Target (a DUF1330 domain-containing protein from bacteria, possibly one domain of it): MGAYVIVDIEVHNREKYPEYLAQITPTVYACGGRYWVRGAQAEVVSGQWQPKRLVVMEFPSVEVARHWATCAEYAPIHALRNAYASANMIIVEGSVDFSG
Starting binder (a nanobody): QVQLVETGGGLVQTGGSLRLSCKASGRYLGGLSMGWFRQAPGKERDFVAKISGDRGGTTYADSVKGRFTISRDNASNMVYLLMNNLKPEDTAVYYCAASLFGGSRLRGADDFDYWGQGTQVTVSS

The predicted pose of the binder on its target:
Amino acid sequence: MGAYVIVDIEVHNREKYPEYLAQITPTVYACGGRYWVRGAQAEVVSGQWQPKRLVVMEFPSVEVARHWATCAEYAPIHALRNAYASANMIIVEGSVDFSG
Amino acid sequence: QVQLVETGGGLVQTGGSLRLSCKASGRYLGGLSMGWFRQAPGKERDFVAKISGDRGGTTYADSVKGRFTISRDNASNMVYLLMNNLKPEDTAVYYCAASLFGGSRLRGADDFDYWGQGTQVTVSS
């Protein structure tokens, strides 16, 4: 069952942030993930949330998404993000098709 | 850090074609949107074309739609602008640019974070 990682990022160090992008992107693909939204401008229709840089990734399962987000191997790369940006990251389980 | 270098500019006759290239040094471009802007003497930088980092979606200024094509090759860290049916009005310095942001409405120079030095394109009558 697929899962989504949704991240809202405020980039503080634009000069160095691409260093993080270069390192994190292969880890997403190595875990079977893919990007659906990567920095497209969000149109606010209602409410108070004002997203900065929105990213939506899909992983094969919640377990894989959690592993990607928390494993020791990728922790130094996530720390680069925290050094150059402030981020709110959540994992959300995908809906299933009830056709069958 | 991202460093962008443009090549392929030059002098060309009206109706001719050029292909501009932009080489990004050092880093994977897949997470960045890439674009081209141009600046004629005495004018502000104008949006020309943009290509999404993730899914390859393209956006063009109305004045170049149908004549110019933007493309990218992430394996070689290259972005291209194929310019066909050139007109004197296309004469400008062309800049390669990159953005942490995407989407078709992201067209302003202020929306782009990284810039090249520019390459001159001159279209003669």

Every statement about binding here rests on computed structures and scores, not on laboratory measurements. Residues are numbered straight along each chain, not by an antibody scheme.

The target surface in play mixes greasy and charged patches. Its helices offer Tyr17, Pro18, Leu21, Ala22, Thr25 and Tyr29; its strands offer Val11, Tyr35, Arg38 and Arg53; nearby loops add Arg14, Gly39, Gln41 and Glu43. The nanobody meets this surface mainly through its third loop, CDR3, with help from CDR1 and CDR2. Each step below tests one or more swaps against the working design, which at first is the starting binder.

Step 1: L100I

What is the impact of L100I on predicted binding strength? Leu100, in the binder's CDR3, packs on the target's Val11, Arg14 and Tyr17, and its backbone hydrogen-bonds to Arg53.

Result: Predicted binding strength increases, and the swap is carried forward. Ile100 keeps Val11, Tyr17 and the Arg53 bond, but trades Arg14 for Pro18 and Leu21. The likely reason is that a greasy side chain now meets greasier neighbors. The binder's Asp54 loses its salt bridge with Arg38, evidently a bearable cost.

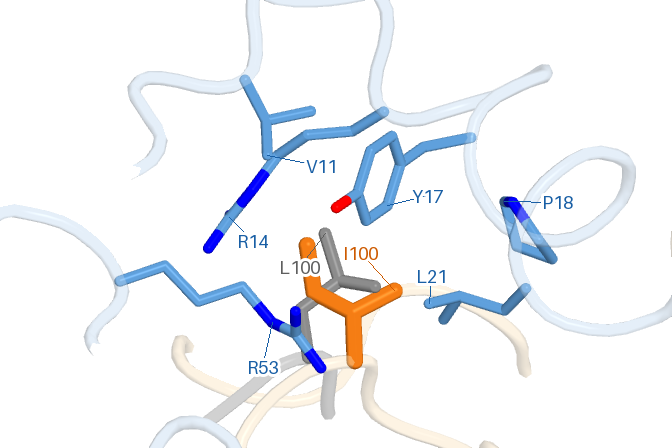
L100I beside the target's Val11, Arg14, Tyr17, Pro18, Leu21 and Arg53, with the old side chain gray, the new one orange and target residues blue. In every panel, a dashed line is a polar contact in that particular model; the text follows the consensus of the predictions, so the two can differ.

Step 2: G102W

Does G102W do anything to predicted binding at all? Gly102, in CDR3, has no side chain; its backbone pairs with the backbone of the target's Gly39.

Result: Yes, it is predicted to weaken it, so the working design stays. Trp102 packs on Tyr35 and Arg38, but the backbone pairing moves from Gly39 to Arg38. Perhaps the large ring disturbs a spot that suited a residue without bulk.

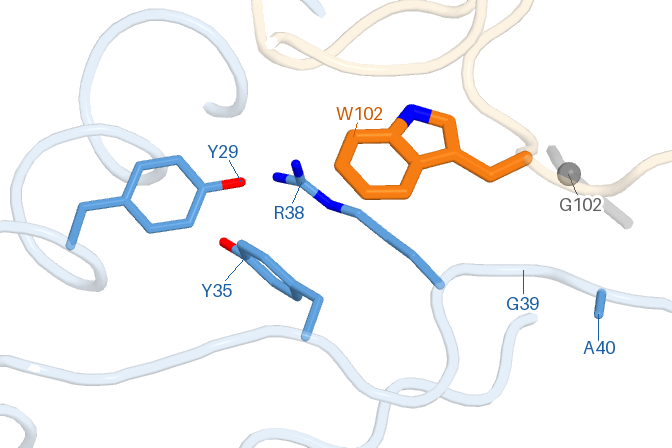
G102W with the target's Tyr29, Tyr35, Arg38, Gly39 and Ala40.

Step 3: I100V and D113W

In what direction, if any, would I100V and D113W together move predicted binding? Ile100 packs on the target's Val11, Tyr17, Pro18 and Leu21, with its backbone bonded to Arg53. Asp113, late in CDR3, forms a salt bridge with Arg14.

Result: Upward, by prediction, and both swaps are kept. Val100 still packs on Tyr17 and Leu21, adds Arg53 and keeps the backbone bond. Trp113 gives up the salt bridge but packs on both Val11 and Arg14, plausibly because its broad aromatic surface covers more. The two swaps share the credit.

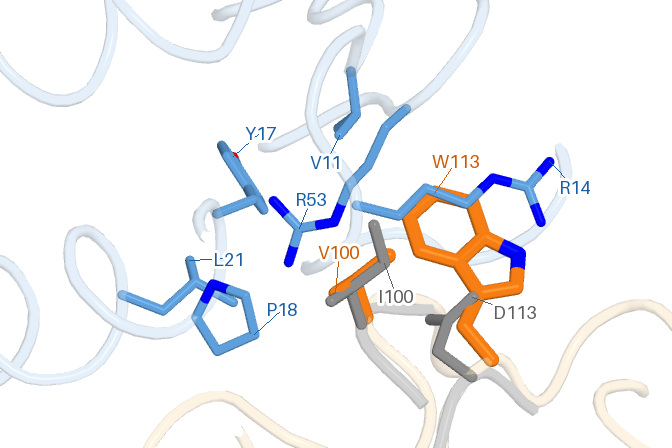
I100V and D113W near the target's Val11, Arg14, Tyr17, Pro18, Leu21 and Arg53.

Step 4: V100N, F101M and R105K

What do V100N, F101M and R105K do to predicted binding strength? Val100 holds the contacts just described, Phe101 packs on the target's Gly39 and Arg53, and Arg105 forms a salt bridge with Glu43.

Result: Predicted binding strength decreases sharply, and the working design stays. The model finds no dependable placement for this variant, so there are no new contacts to read. Polar Asn100 may suit the greasy patch poorly, but the three swaps cannot be separated.

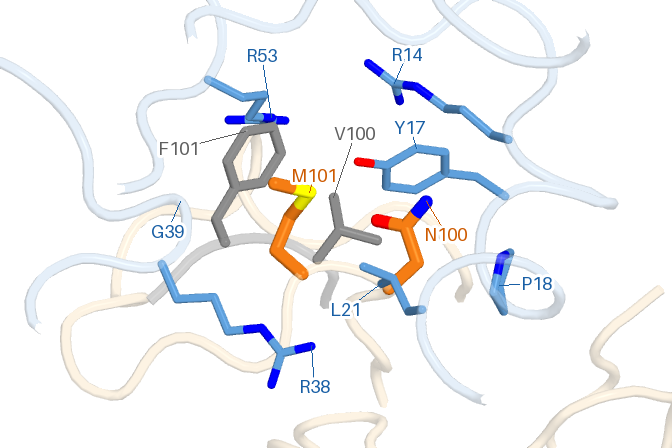
V100N and F101M with the target's Arg14, Tyr17, Pro18, Leu21, Arg38, Gly39 and Arg53.

Step 5: G103W

Does G103W change predicted binding at all? Gly103, in CDR3, only grazes the target's Ala40.

Result: Yes, it is predicted to weaken it greatly, and the swap is dropped. The modelled complex has no reliable arrangement. Trp is the largest side chain and Gly has none, so crowding is a fair guess.

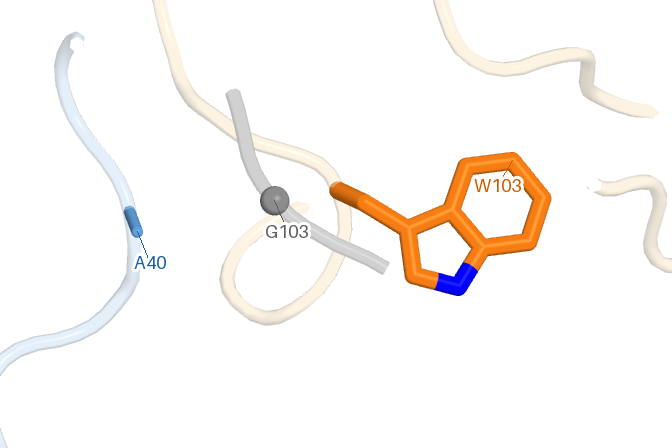
G103W beside the target's Ala40.

Step 6: G31Y, D54N and W113Y

Which way, if any, would G31Y, D54N and W113Y move predicted binding? Gly31, in CDR1, brushes the target's Leu21 and Arg38; Asp54, in CDR2, brushes Arg38; Trp113 packs on Val11 and Arg14.

Result: Far downward, by prediction, so the working design is unchanged. Again no trustworthy pose emerges. Asn54 lacks the negative charge Asp54 offers near Arg38, which may contribute, but the blame stays shared.

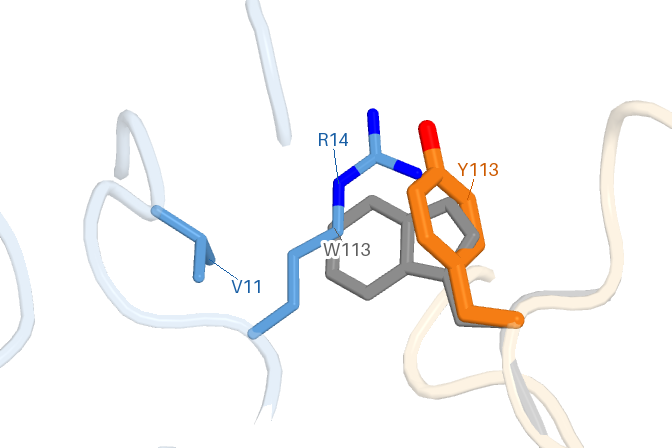
W113Y, laid onto the earlier design's pose, near the target's Val11 and Arg14.

Step 7: G30W, V100Q and G102F

What is the impact of G30W, V100Q and G102F on predicted binding strength? Gly30, in CDR1, skims the target's Arg38. Val100 packs on Tyr17, Leu21 and Arg53, and Gly102 pairs with Gly39 through the backbone.

Result: Predicted binding strength falls by a large margin, and none of the swaps is kept. The variant has no dependable placement. Two bulky rings replacing glycines, plus a polar group at 100, could each hurt; the test does not say which does.

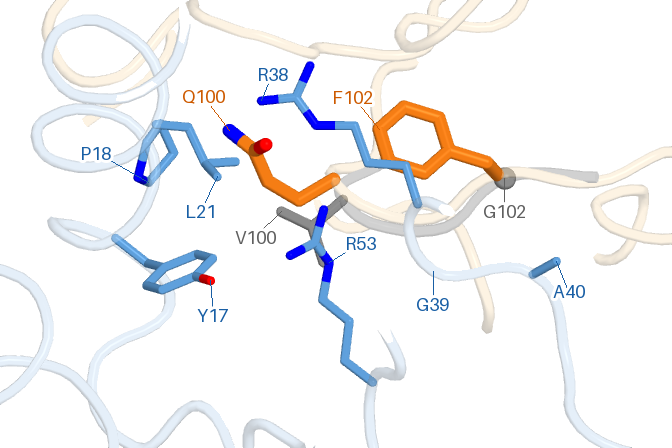
V100Q and G102F, laid onto the earlier design's pose, with the target's Tyr17, Pro18, Leu21, Arg38, Gly39, Ala40 and Arg53.

Step 8: G30F and G31Q

Do G30F and G31Q do anything to predicted binding? Both glycines lie in CDR1, Gly30 skimming the target's Arg38 and Gly31 brushing Leu21 and Arg38.

Result: Not really; the pair is predicted to be neutral, and the working design stays. Gln31 hydrogen-bonds to Thr25, and the binder's Gln1 gains a bond to Glu15, but Phe30 finds no steady partner. An exposed greasy ring may offset the new polar contacts.

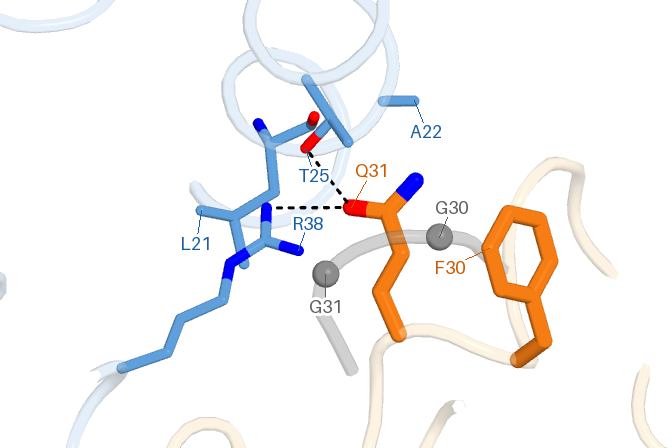
G31Q and G30F near the target's Leu21, Ala22, Thr25 and Arg38.

Step 9: D54G

In what direction, if any, would D54G move predicted binding? Asp54, in CDR2, makes only light contact with the target's Arg38.

Result: Downward, by prediction, and the swap is not kept. Gly54 touches nothing steadily. Losing a negative charge near positive Arg38 is the likely reason, since charges can attract without close packing.

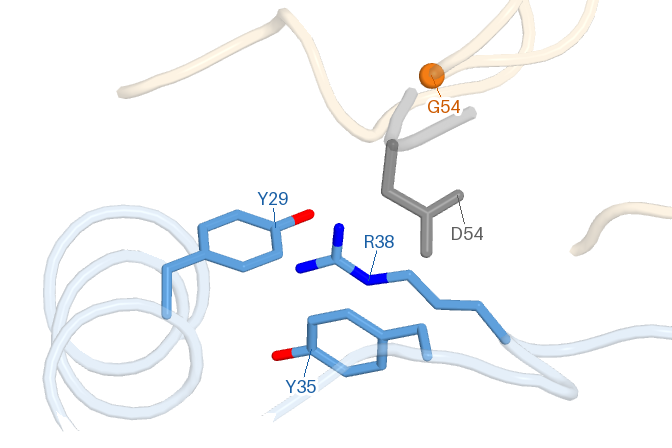
D54G with the target's Tyr29, Tyr35 and Arg38.

Step 10: G31V, D54E and F101I

What do G31V, D54E and F101I do to predicted binding strength? Gly31 and Asp54 have only their light contacts, while Phe101 packs on the target's Gly39 and Arg53.

Result: Predicted binding strength drops heavily, leaving the working design in place. Val31 packs on Leu21 and Ala22, and Glu54 gains a salt bridge with Arg38 plus contacts to Tyr29 and Tyr35. However, Ile101 loses Arg53, and two other links vanish: Gly102 with Gly39 and Arg105 with Glu43. Those losses may outweigh the gains, though no single swap can be blamed.

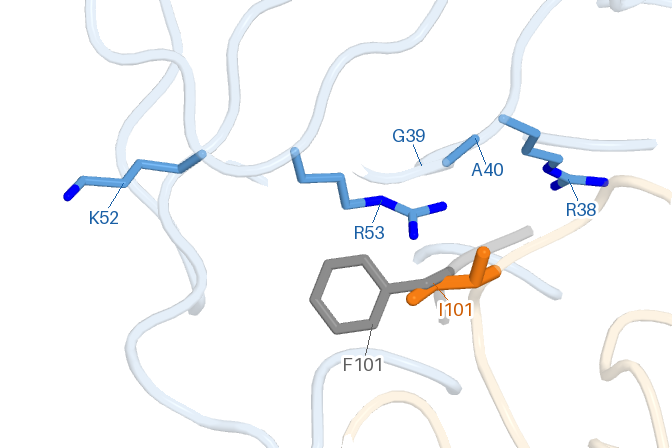
F101I near the target's Arg38, Gly39, Ala40, Lys52 and Arg53.

Step 11: G31V

Does G31V, on its own, do anything to predicted binding? Gly31 brushes the target's Leu21 and Arg38.

Result: Yes, it is predicted to strengthen it, and Val31 joins the working design. It packs on Leu21 and Thr25, probably because a small greasy side chain fills space that glycine leaves empty.

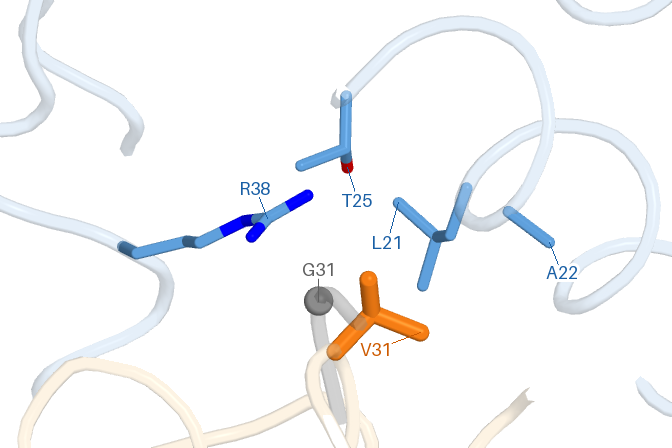
G31V with the target's Leu21, Ala22, Thr25 and Arg38.

Step 12: G53W

In what direction, if any, would G53W move predicted binding? Gly53, in CDR2, has no steady contact with the target.

Result: No clear direction; the prediction stays put, and so does the working design. Trp53 packs on Tyr35 and Arg38, a sensible match for an aromatic ring, yet the contacts do not explain why this brings no gain.

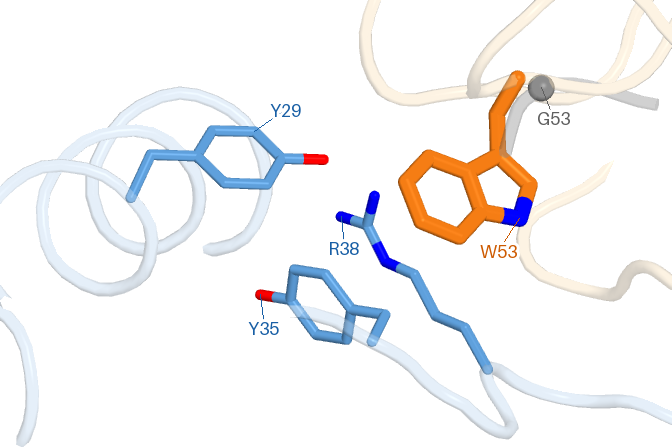
G53W beside the target's Tyr29, Tyr35 and Arg38.

Step 13: V100I, G103A and L106Q

What is the impact of V100I, G103A and L106Q on predicted binding strength? Val100 packs on the target's Leu21 and Arg53 and bonds to Arg53 through its backbone. Gly103 grazes Ala40, and Leu106, also in CDR3, has no steady contact.

Result: Predicted binding strength decreases greatly, and the working design stays. Ile100 packs on Tyr17 and Leu21 but loses Arg53, and Gly102 loses Gly39. Ala103 touches nothing steadily, and Gln106 merely grazes Ala40 and Gln41. A new salt bridge from the binder's Asp111 to Arg53 seems not to repay the lost backbone bonds.

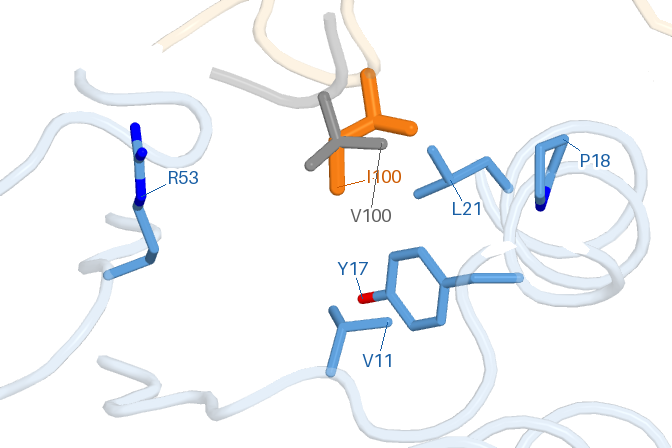
V100I near the target's Val11, Tyr17, Pro18, Leu21 and Arg53.

Step 14: G102W

Does G102W do anything to predicted binding now that position 31 is Val? Gly102 still pairs with the target's Gly39, backbone to backbone.

Result: Yes, it is predicted to weaken it, and Gly102 stays. Trp102 packs on Arg38 and its backbone pairs there instead of with Gly39. As before, bulk at this position probably costs more than the added contact returns.

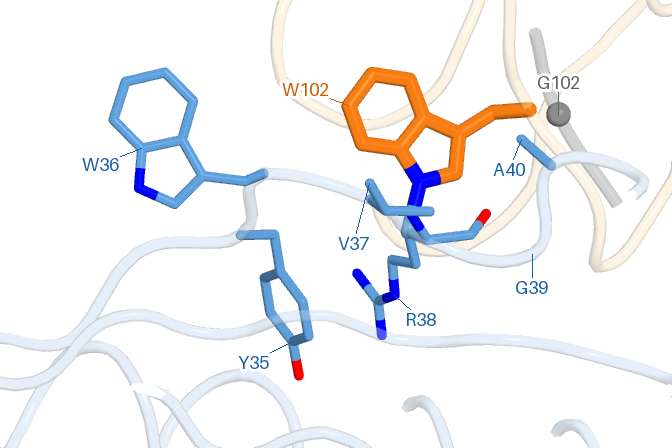
G102W with the target's Tyr35, Trp36, Val37, Arg38, Gly39 and Ala40.

Step 15: G53W and G102W

Which way, if any, would G53W and G102W together move predicted binding? Gly53 has no steady partner, and Gly102 pairs with the target's Gly39.

Result: Far downward, by prediction, so neither swap is kept. The whole modelled pose shifts. Trp53 now finds no steady contact, Trp102 sits on Arg38, and Val100 loses its backbone bond to Arg53. Two large rings may be hard to seat together.

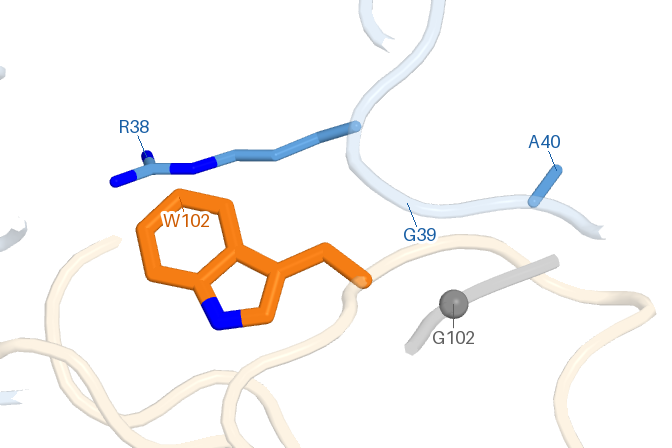
G102W near the target's Arg38, Gly39 and Ala40.

Step 16: F101Q and R105W

What do F101Q and R105W do to predicted binding strength? Phe101 packs on the target's Gly39 and Arg53, and Arg105 forms a salt bridge with Glu43.

Result: Predicted binding strength falls steeply, and the working design stands. Gln101 keeps the packing and adds hydrogen bonds to Arg53 and the backbone of Lys52. Trp105 packs on Gln41 but has no positive charge to offer Glu43, a likely part of the loss.

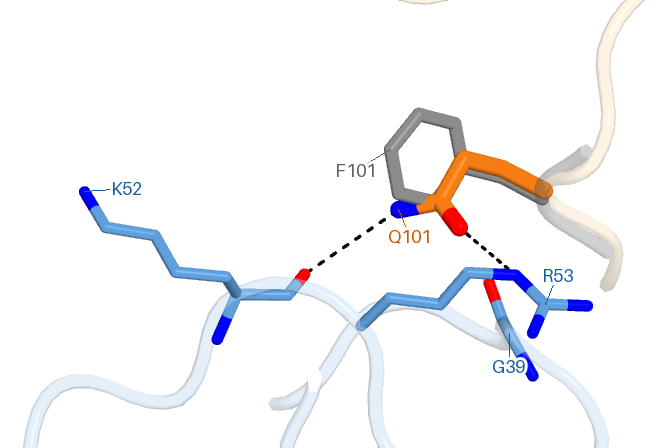
F101Q with the target's Gly39, Lys52 and Arg53.

Step 17: W113D

Does W113D do anything to predicted binding? Trp113 packs on the target's Val11 and Arg14.

Result: Yes, it is predicted to weaken it greatly, so Trp113 stays. Asp113 regains a salt bridge with Arg14 but leaves Val11, and Val100 loses its backbone bond to Arg53. The charge pair apparently cannot replace the broad aromatic surface.

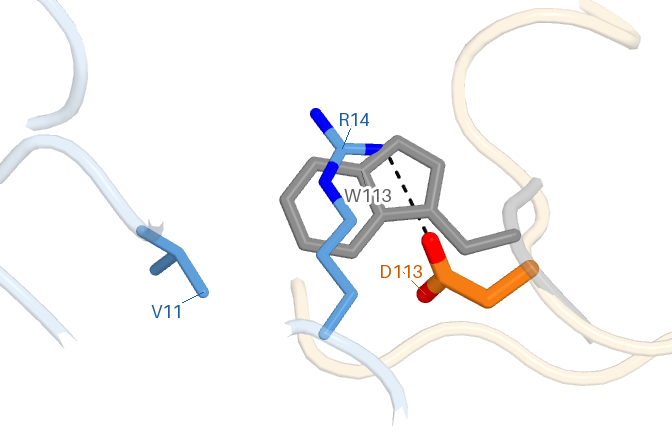
W113D beside the target's Val11 and Arg14.

Step 18: V100F

In what direction, if any, would V100F move predicted binding? Val100 packs on the target's Leu21 and Arg53, with its backbone bonded to Arg53.

Result: Far downward, by prediction, and the swap is dropped. No reliable pose comes out of the model. Phe is greasy too, so its larger size is the likelier problem.

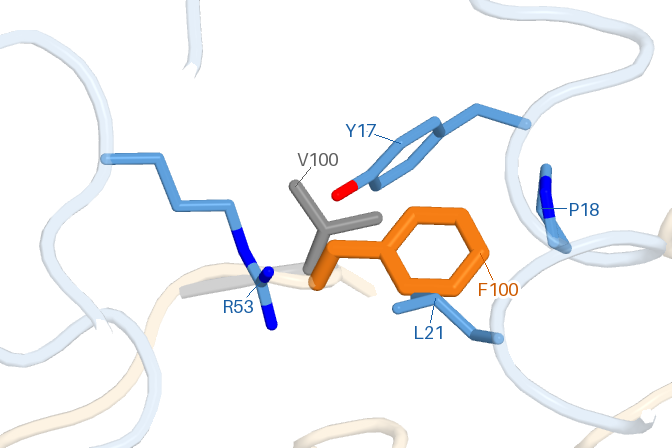
V100F, laid onto the earlier design's pose, near the target's Tyr17, Pro18, Leu21 and Arg53.

Step 19: G53W, R55G and G102D

What is the impact of G53W, R55G and G102D on predicted binding strength? Gly53 and Arg55, both in CDR2, have no steady contacts; Gly102 pairs with the target's Gly39.

Result: Predicted binding strength increases, and all three swaps are kept. Trp53 packs on Tyr35 and Arg38, Asp102 preserves the backbone pairing with Gly39, and Gly55 still touches nothing steadily. Asp is much smaller than Trp, which may be why the pairing survives. The contacts do not show how the credit divides.

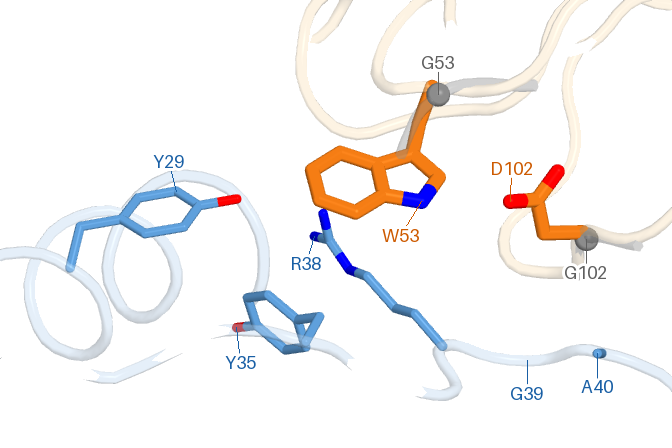
G102D and G53W with the target's Tyr29, Tyr35, Arg38, Gly39 and Ala40.

What this target wants

The last working design is the best overall, predicted to bind far more strongly than the starting nanobody.

Final binder: QVQLVETGGGLVQTGGSLRLSCKASGRYLGVLSMGWFRQAPGKERDFVAKISWDGGGTTYADSVKGRFTISRDNASNMVYLLMNNLKPEDTAVYYCAASVFDGSRLRGADDFWYWGQGTQVTVSS

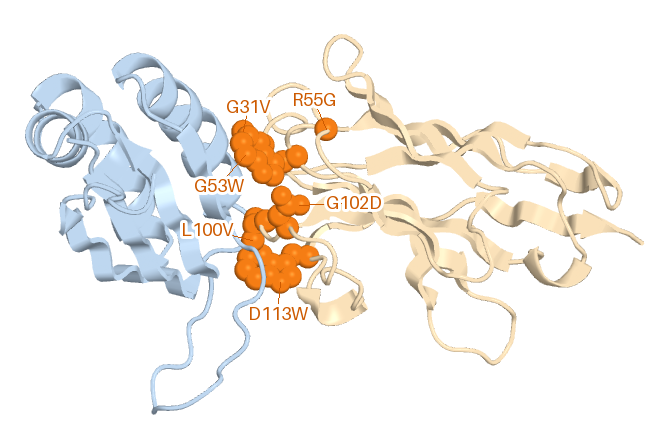
The whole final complex, with the target pale blue, the binder pale orange and the side chains that differ from the start shown as orange spheres.

The predictions favor a compact, greasy residue at position 100, facing Tyr17, Leu21 and Arg53. Val serves well there, while Phe alone is strongly disfavored; Asn and Gln appear only in failed combinations, so the case against them is weaker. Position 113 favors Trp over Asp, covering Val11 and Arg14. Position 31 favors Val, against Leu21, Ala22 and Thr25.

At 102, what matters most seems to be the backbone pairing with Gly39. Trp is disfavored there, while Asp is accepted within a successful trio. Position 103 is best left as Gly rather than Trp. In CDR2, Asp54 is worth keeping near Arg38, and Trp53 is neutral alone but part of the final gain.

Phe101, against Gly39 and Arg53, and Arg105, paired with Glu43, also look worth keeping, though every swap tested at either came bundled with others. The broad advice is to match greasy with greasy, keep opposite charges paired, and be wary of bulk where CDR3 runs close to the target.